User: What is the target, and where does the binder sit?

Expert: It is a thioredoxin-dependent peroxiredoxin from Clostridia, a peroxide-reducing enzyme. The site combines an exposed hydrophobic patch, on two strands and their connecting loop, with a nearby loop leading into a helix. Every structure and binding change here is computed by a model, not measured.

User: The target sequence is MIETGKKLPDFELLDDAGNTVTSEDLRGHKSILYFYPKDNTPGCTNEAVSFENAREELEKEGYQIIGVSKDSVDSHKRFKEKYLLNFTLLSDPELQLIKAMGVWVEKKMFGKKYFGVARTTFLIDENLKIDKVYPNVKPAGHGEEILKGIRSQQ

The starting binder, an 88-residue helical miniprotein, is GIQAKIAEVEKLYEEVKEKAQEDDGDSEEFTKLLDKLRDAAMELLEEFEEEGGAFEEAKKLLEAFMDAVMDGDDDVAERYDQFMAALQ

The two are predicted to dock like this:
């Protein structure tokens, strides 16, 4: 996974409304860029809702929230509508950003290897530098965890 | 119905276990089978939500099983067994 101090890799992805979002669109803004396995699953839903619950306070701290998964644009749109999410979700079905950030990792089930998204959150500064990495995220209450972490560093 | 969706989850779970023991190591086929299991489990979860309190414990255990599958946790079999036990 990409380390603190490295520059956010270049990317070009569609958001939940079908608009193009690039890495340069994040310049000048502090961003919470979080990666999750799949829309509508229990853990991923809890994680997204926790970010929404903290969203306004995170925005007061100067942070925009951006979620990334390999799900389609239409999946993201429906996920946001179902759970009333008001932050950006990026569709990465070709694993462009997911692989570039080093969060497409080997997993095992019953001894069999397969690949999946490691649940990971990055804080990105206004200059597109990775300021902090939260690996191995536990989804419950994660939005509050991030907010608490940001406030403790002021 | 619910019984048919439970049977589909059971079938796919056993297929996942069987596929994992094959020597050929084709991770693409294994990943596709996992996706089918995840989809079947999501459909069953939706049925539990529609039926309400009668399946509340089974629903929570299915959610825990799904989280283990999504995150690649070591206890996926234990959570599956707990879920199946709640259906008895």

How do they meet?

Expert: Binder helices 1 and 4 touch target Phe110, while helix 2 covers target Met109 and Tyr114. Helix 3 lies along the target's Pro37 to Gly43 stretch. Each candidate swaps binder residues in the working design, the best so far.

User: Up, down or flat: how does Leu34→Glu affect predicted binding?

Expert: Down. On helix 2, glutamate keeps leucine's contacts with target Met109 and Tyr114 and adds a hydrogen bond to the tyrosine. That probably fails to repay the cost of putting a charge against a hydrophobic patch. Binder Arg38 also approaches the like-charged target Lys38. Leucine stays.

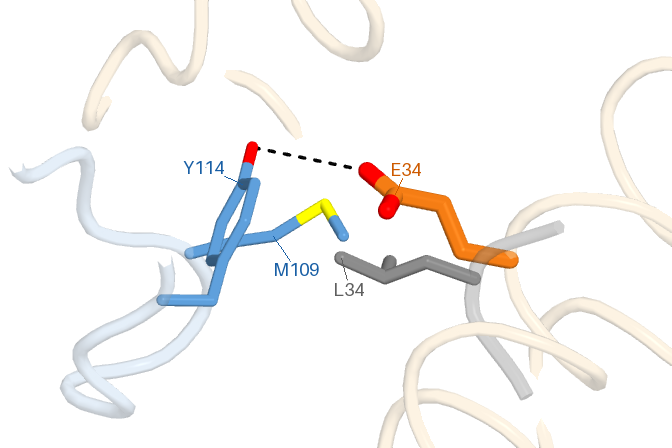
Leu34→Glu beside target Met109 and Tyr114, with the old side chain gray, the new one orange and target residues blue. In every panel, a dashed line is a polar contact in that particular model; the discussion ignores those that don't recur across predictions.

User: Is Asp39→Ser with Met70→Arg expected to increase affinity?

Expert: No, a large decrease is expected, and the complex cannot be placed reliably. Binder Asp39 only grazes target Lys38, but Met70, on helix 3, rests against target Pro37, Lys38 and Thr41. Arginine may be too long and charged there, though the swaps cannot be separated. Both are dropped.

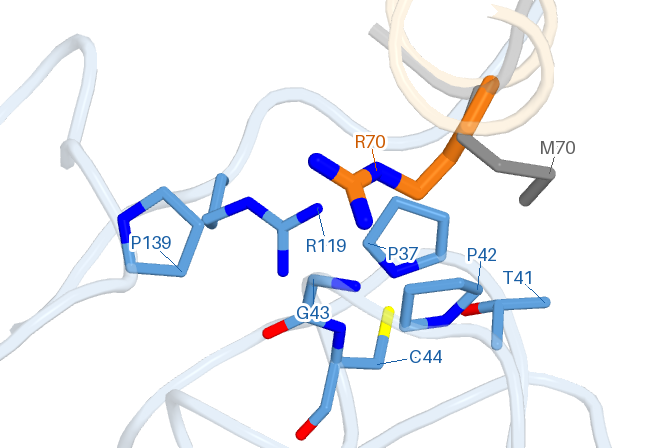
Met70→Arg, with the designs superimposed, near target Pro37, Thr41 and Arg119.

User: Is Lys17→Glu favourable or unfavourable for binding?

Expert: Unfavourable, by prediction, so lysine stays. Both side chains touch target Phe110 from helix 1, leaving the result unexplained by contacts alone. Lysine's longer hydrocarbon stem and positive charge may suit an aromatic ring better.

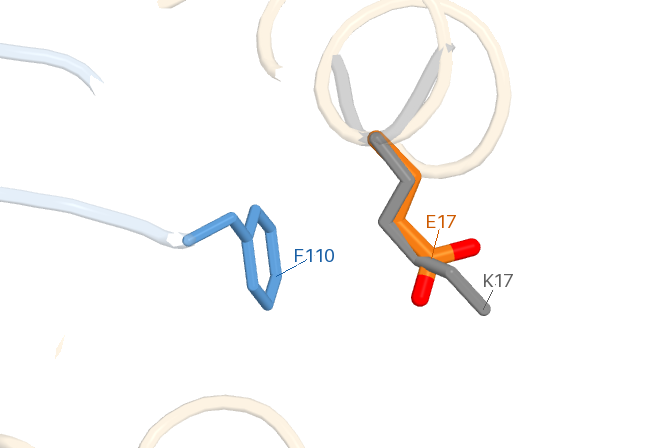
Lys17→Glu beside target Phe110.

User: I need a binder at least as good as the working design. Does Glu22→Thr clear that bar?

Expert: Yes, it roughly matches it in the model. This loop glutamate merely brushes target Lys112, and threonine makes no lasting contact, so little seems at stake. With no gain, Glu22 stays.

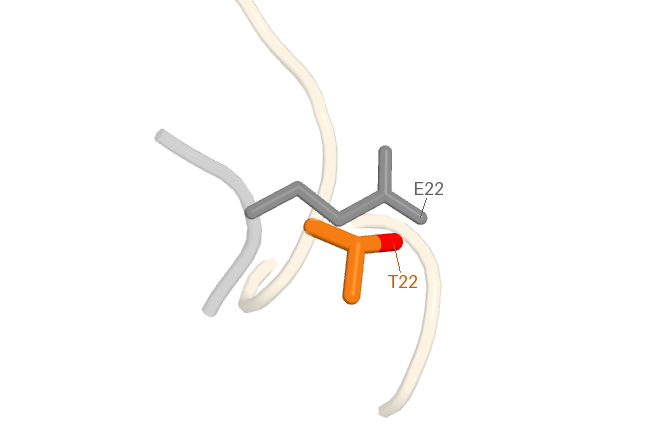
Glu22→Thr, with no target residue close enough to draw.

User: Does Gly25→Val send predicted binding up, down or leave it flat?

Expert: Up. Glycine, in the same loop, hardly reaches target Lys112, whereas valine packs against it and makes a backbone hydrogen bond. Binder Glu22 gains a backbone bond to that lysine too, and binder Ser27 engages target Tyr114 and Phe115. A less flexible loop may settle better here. Val25 joins the working design.

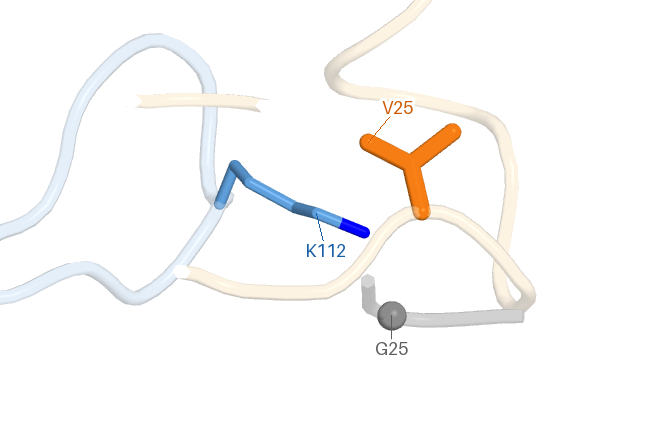
Gly25→Val beside target Lys112, with the designs superimposed.

User: Should Phe30→Leu with Asp71→Glu raise affinity?

Expert: No, a steep fall is expected. At binder position 71, either acid forms a salt bridge with target Arg119. On helix 2, leucine keeps phenylalanine's contacts with target Lys112 and Tyr114 but loses Met109. Hydrogen bonds from binder Gln21 and Val25 also vanish. The missing ring is a plausible but unisolated cause, and neither swap is kept.

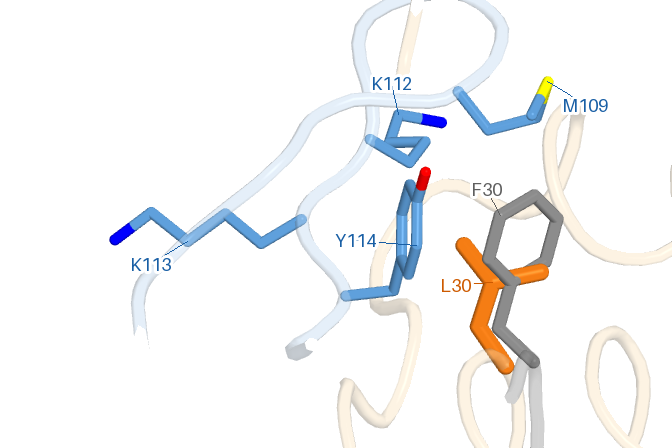
Phe30→Leu among target Met109, Lys112, Lys113 and Tyr114.

User: Is Glu22→Asn with Val76→Ile favourable or unfavourable?

Expert: It is predicted to be unfavourable. Asparagine loses the backbone bond that binder Glu22 now makes to target Lys112. On helix 4, isoleucine touches target Met109 and Phe110 just as valine does. The lost bond or the added bulk could be responsible, and both swaps are discarded.

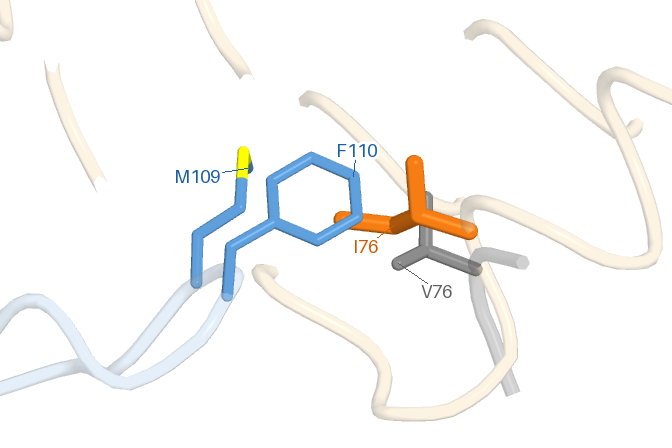
Val76→Ile beside target Met109 and Phe110.

User: Does Phe30→Glu with Asp67→Trp at least equal the working design?

Expert: No, it falls far short in the model, with no dependable arrangement of the complex. A charge replaces the ring lying against target Met109, Lys112 and Tyr114, and a bulky ring replaces the aspartate that hydrogen-bonds to the backbone of target Gly43. Either could disrupt docking, and neither stays.

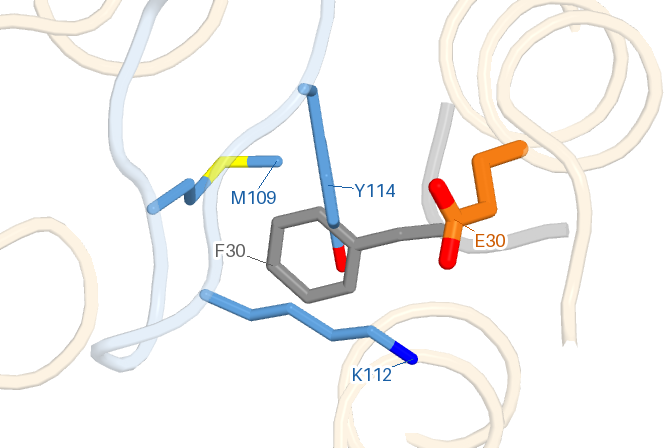
Phe30→Glu near target Met109, Lys112 and Tyr114.

User: Up, down or flat for Tyr13→Ala with Phe30→Met?

Expert: Sharply down, the model predicts. Alanine gives up tyrosine's contact with target Phe110, while methionine, like leucine earlier, misses target Met109. Several hydrogen bonds around the binder's loop also go. The patch appears to prefer large aromatic partners, though the blame cannot be divided. Both rings stay.

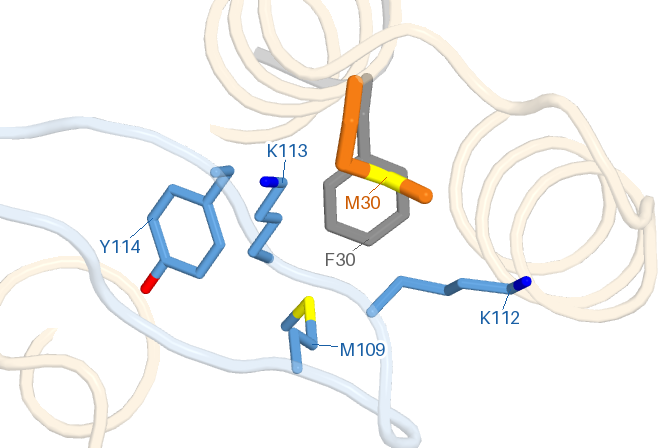
Phe30→Met among target Met109, Lys112, Lys113 and Tyr114.

User: Is an affinity increase expected from Leu34→Phe with Met70→Leu?

Expert: No, a large decrease is expected, and no trustworthy pose emerges. Phenylalanine may crowd target Met109 and Tyr114, where Leu34 sits, or leucine's branching may fit poorly in methionine's place beside target Lys38 and Thr41. Staying hydrophobic is apparently not enough, and the pair is dropped.

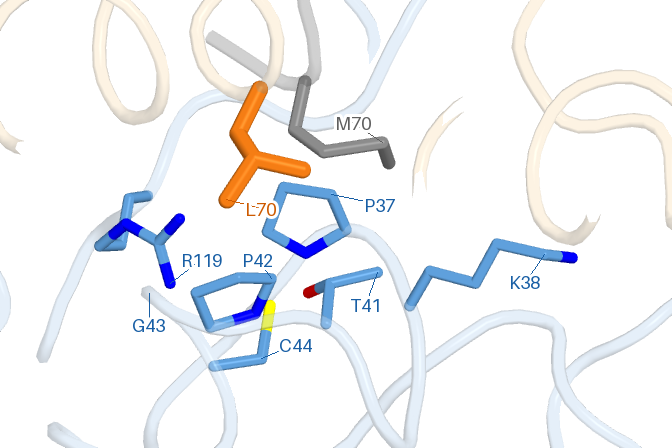
Met70→Leu near target Pro37, Lys38, Thr41 and Arg119.

User: Would you call Glu63→Met with Val69→Ile favourable or unfavourable?

Expert: Neither; the prediction looks neutral. Both lie on helix 3. Methionine touches target Pro42 as glutamate does, and isoleucine gains a backbone bond to target Tyr114, which valine only skims. Binder Ser27 and Met70 each lose a contact, perhaps offsetting that. The working design is unchanged.

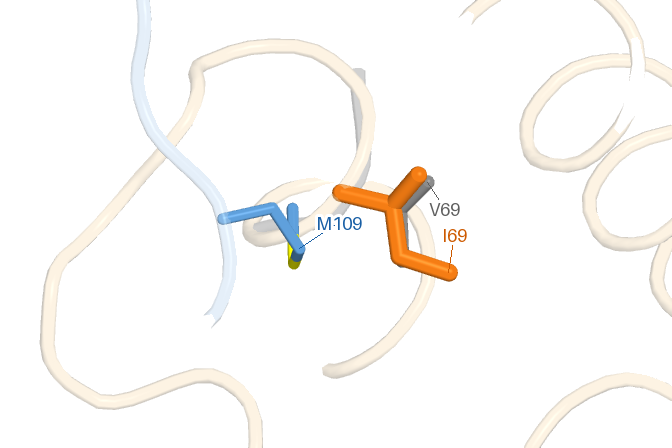
Val69→Ile beside target Met109.

User: Is Ala20→Trp with Ser27→Leu at least as good as the working design?

Expert: No, it is predicted to fall well short, without a credible docked structure. Binder Ala20 sits against target Phe110, where tryptophan may lack room. Leucine also lacks the hydroxyl with which Ser27 can bond to the backbone of target Phe115. Either might matter, and neither is kept.

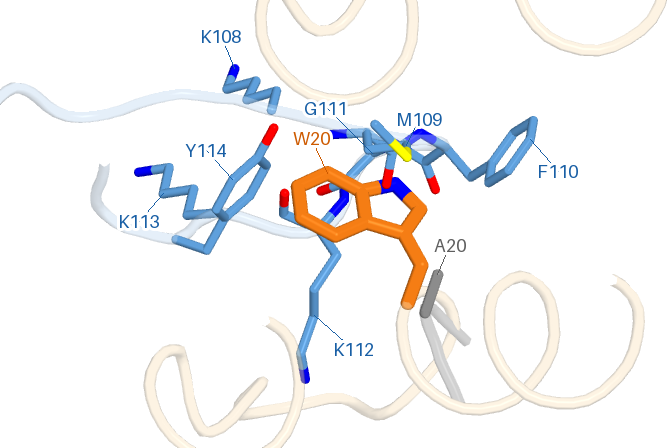
Ala20→Trp, with the designs superimposed, beside target Lys108 through Tyr114.

User: Which way does Asp23→Glu with Met42→Ile move predicted binding: up, down or flat?

Expert: Up, and both are carried forward. Either acid at binder loop position 23 scarcely touches target Lys112. On helix 2, methionine contacts only target Asn40, while isoleucine adds Lys38 and Thr41. Binder Glu49 gains a salt bridge with target Lys82, and binder Ser27 shifts to pack against target Lys113 and Phe115, losing its hydrogen bond. Isoleucine's broader packing may explain the gain, but it is not tested alone.

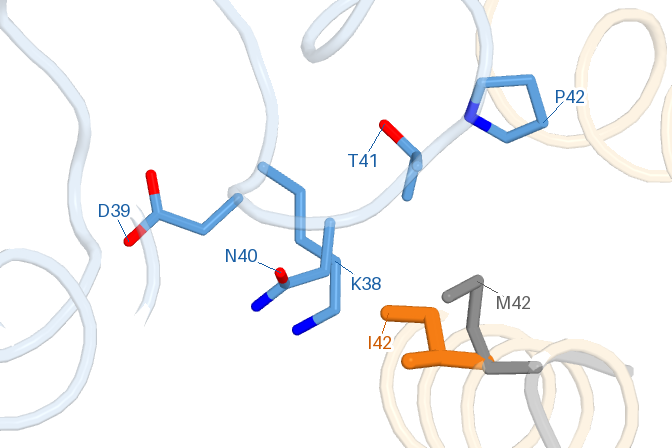
Met42→Ile beside target Lys38 through Pro42.

User: Is Ser27→Glu expected to strengthen binding?

Expert: No, little change is expected, so serine stays. At the start of helix 2, glutamate keeps the contacts with target Lys113 and Phe115 but approaches the like-charged Glu106. Attraction to the lysine may balance that repulsion.

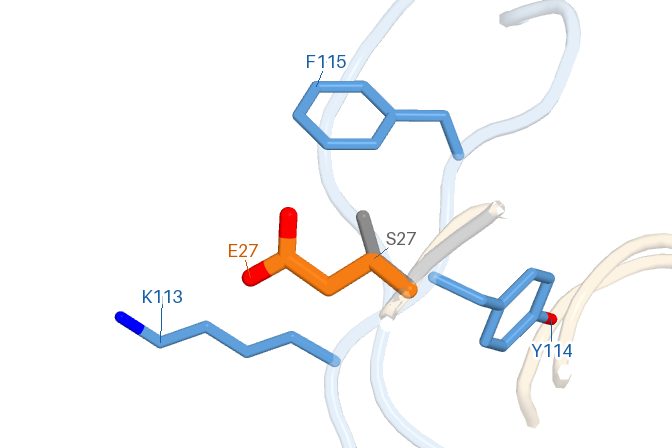
Ser27→Glu beside target Lys113, Tyr114 and Phe115.

User: Is Val76→Ala favourable or unfavourable?

Expert: Unfavourable, according to the model. Valine packs against target Met109 and Phe110, whereas alanine only grazes the methionine. That probably leaves a gap, which a new backbone bond from binder Val69 to target Tyr114 does not make up for. Valine stays.

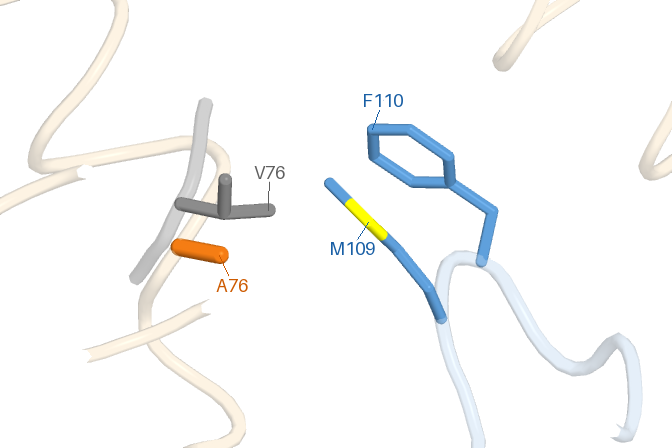
Val76→Ala beside target Met109 and Phe110.

User: Does Val69→Leu meet the working design's standard?

Expert: Yes, it is predicted to match it. Both side chains touch target Met109, so the extra carbon seems to add nothing useful. Val69 is retained.

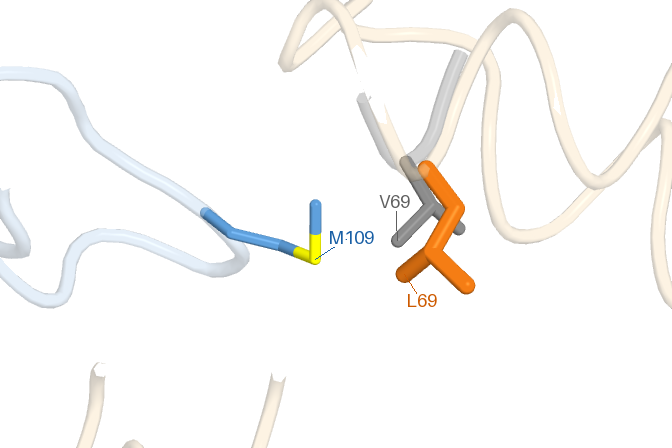
Val69→Leu beside target Met109.

User: Up, down or flat: what does Met70→Val do to predicted binding?

Expert: Up, so it is kept. Valine holds on to target Pro37 and Thr41 but lets go of Lys38, and binder Val69 loses target Met109. These contacts do not explain the gain. A compact side chain may seat more easily, which would fit the poorer candidates containing arginine or leucine here, though each has a second swap.

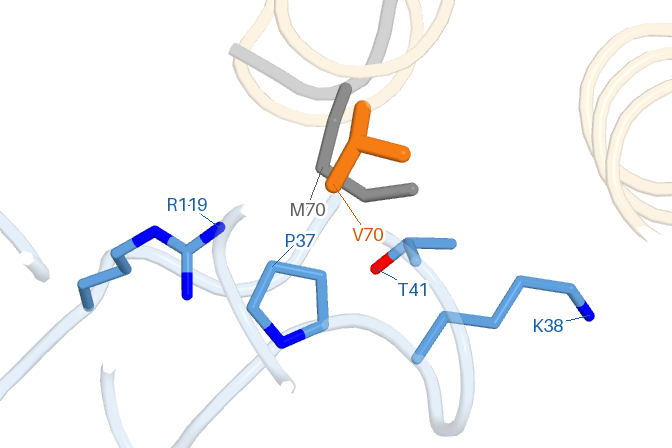
Met70→Val among target Pro37, Lys38, Thr41 and Arg119.

User: Which design is best overall?

Expert: The one combining Asp23→Glu, Gly25→Val, Met42→Ile and Met70→Val. It is predicted to bind far better than the start, with a confidently modelled interface.

Its sequence is GIQAKIAEVEKLYEEVKEKAQEEDVDSEEFTKLLDKLRDAAIELLEEFEEEGGAFEEAKKLLEAFMDAVVDGDDDVAERYDQFMAALQ

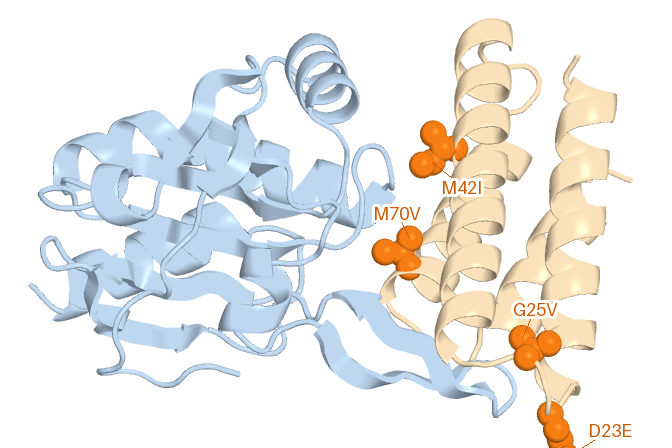
The final complex, with the target pale blue, the binder pale orange and side chains that differ from the start as orange spheres.

User: What does this target want from a binder?

Expert: The predictions favour hydrophobic cover for target Met109, Phe110 and Tyr114, supplied by the binder's aromatic Tyr13 and Phe30, aliphatic Leu34 and Val76, small Ala20 and the stem of Lys17. They also favour valine at binder position 25, in a loop that hydrogen-bonds to target Lys112.

Along target Pro37 to Thr41, the best model uses the binder's branched Ile42 and Val70. Around them, binder Asp67 bonds to target Gly43, and binder Asp35, Asp39, Glu49 and Asp71 pair with target Lys70, Lys38, Lys82 and Arg119, respectively, though none of these links is tested alone. Binder positions 63 and 69 look tolerant, and 27 accepts glutamate.

The predictions argue against glutamate at binder positions 17 or 34 and against shrinking Val76. Less certainly, because the evidence comes from paired swaps, they discourage removing the rings at 13 and 30, adding bulk at 20, 34 or 67, and placing arginine or leucine at 70.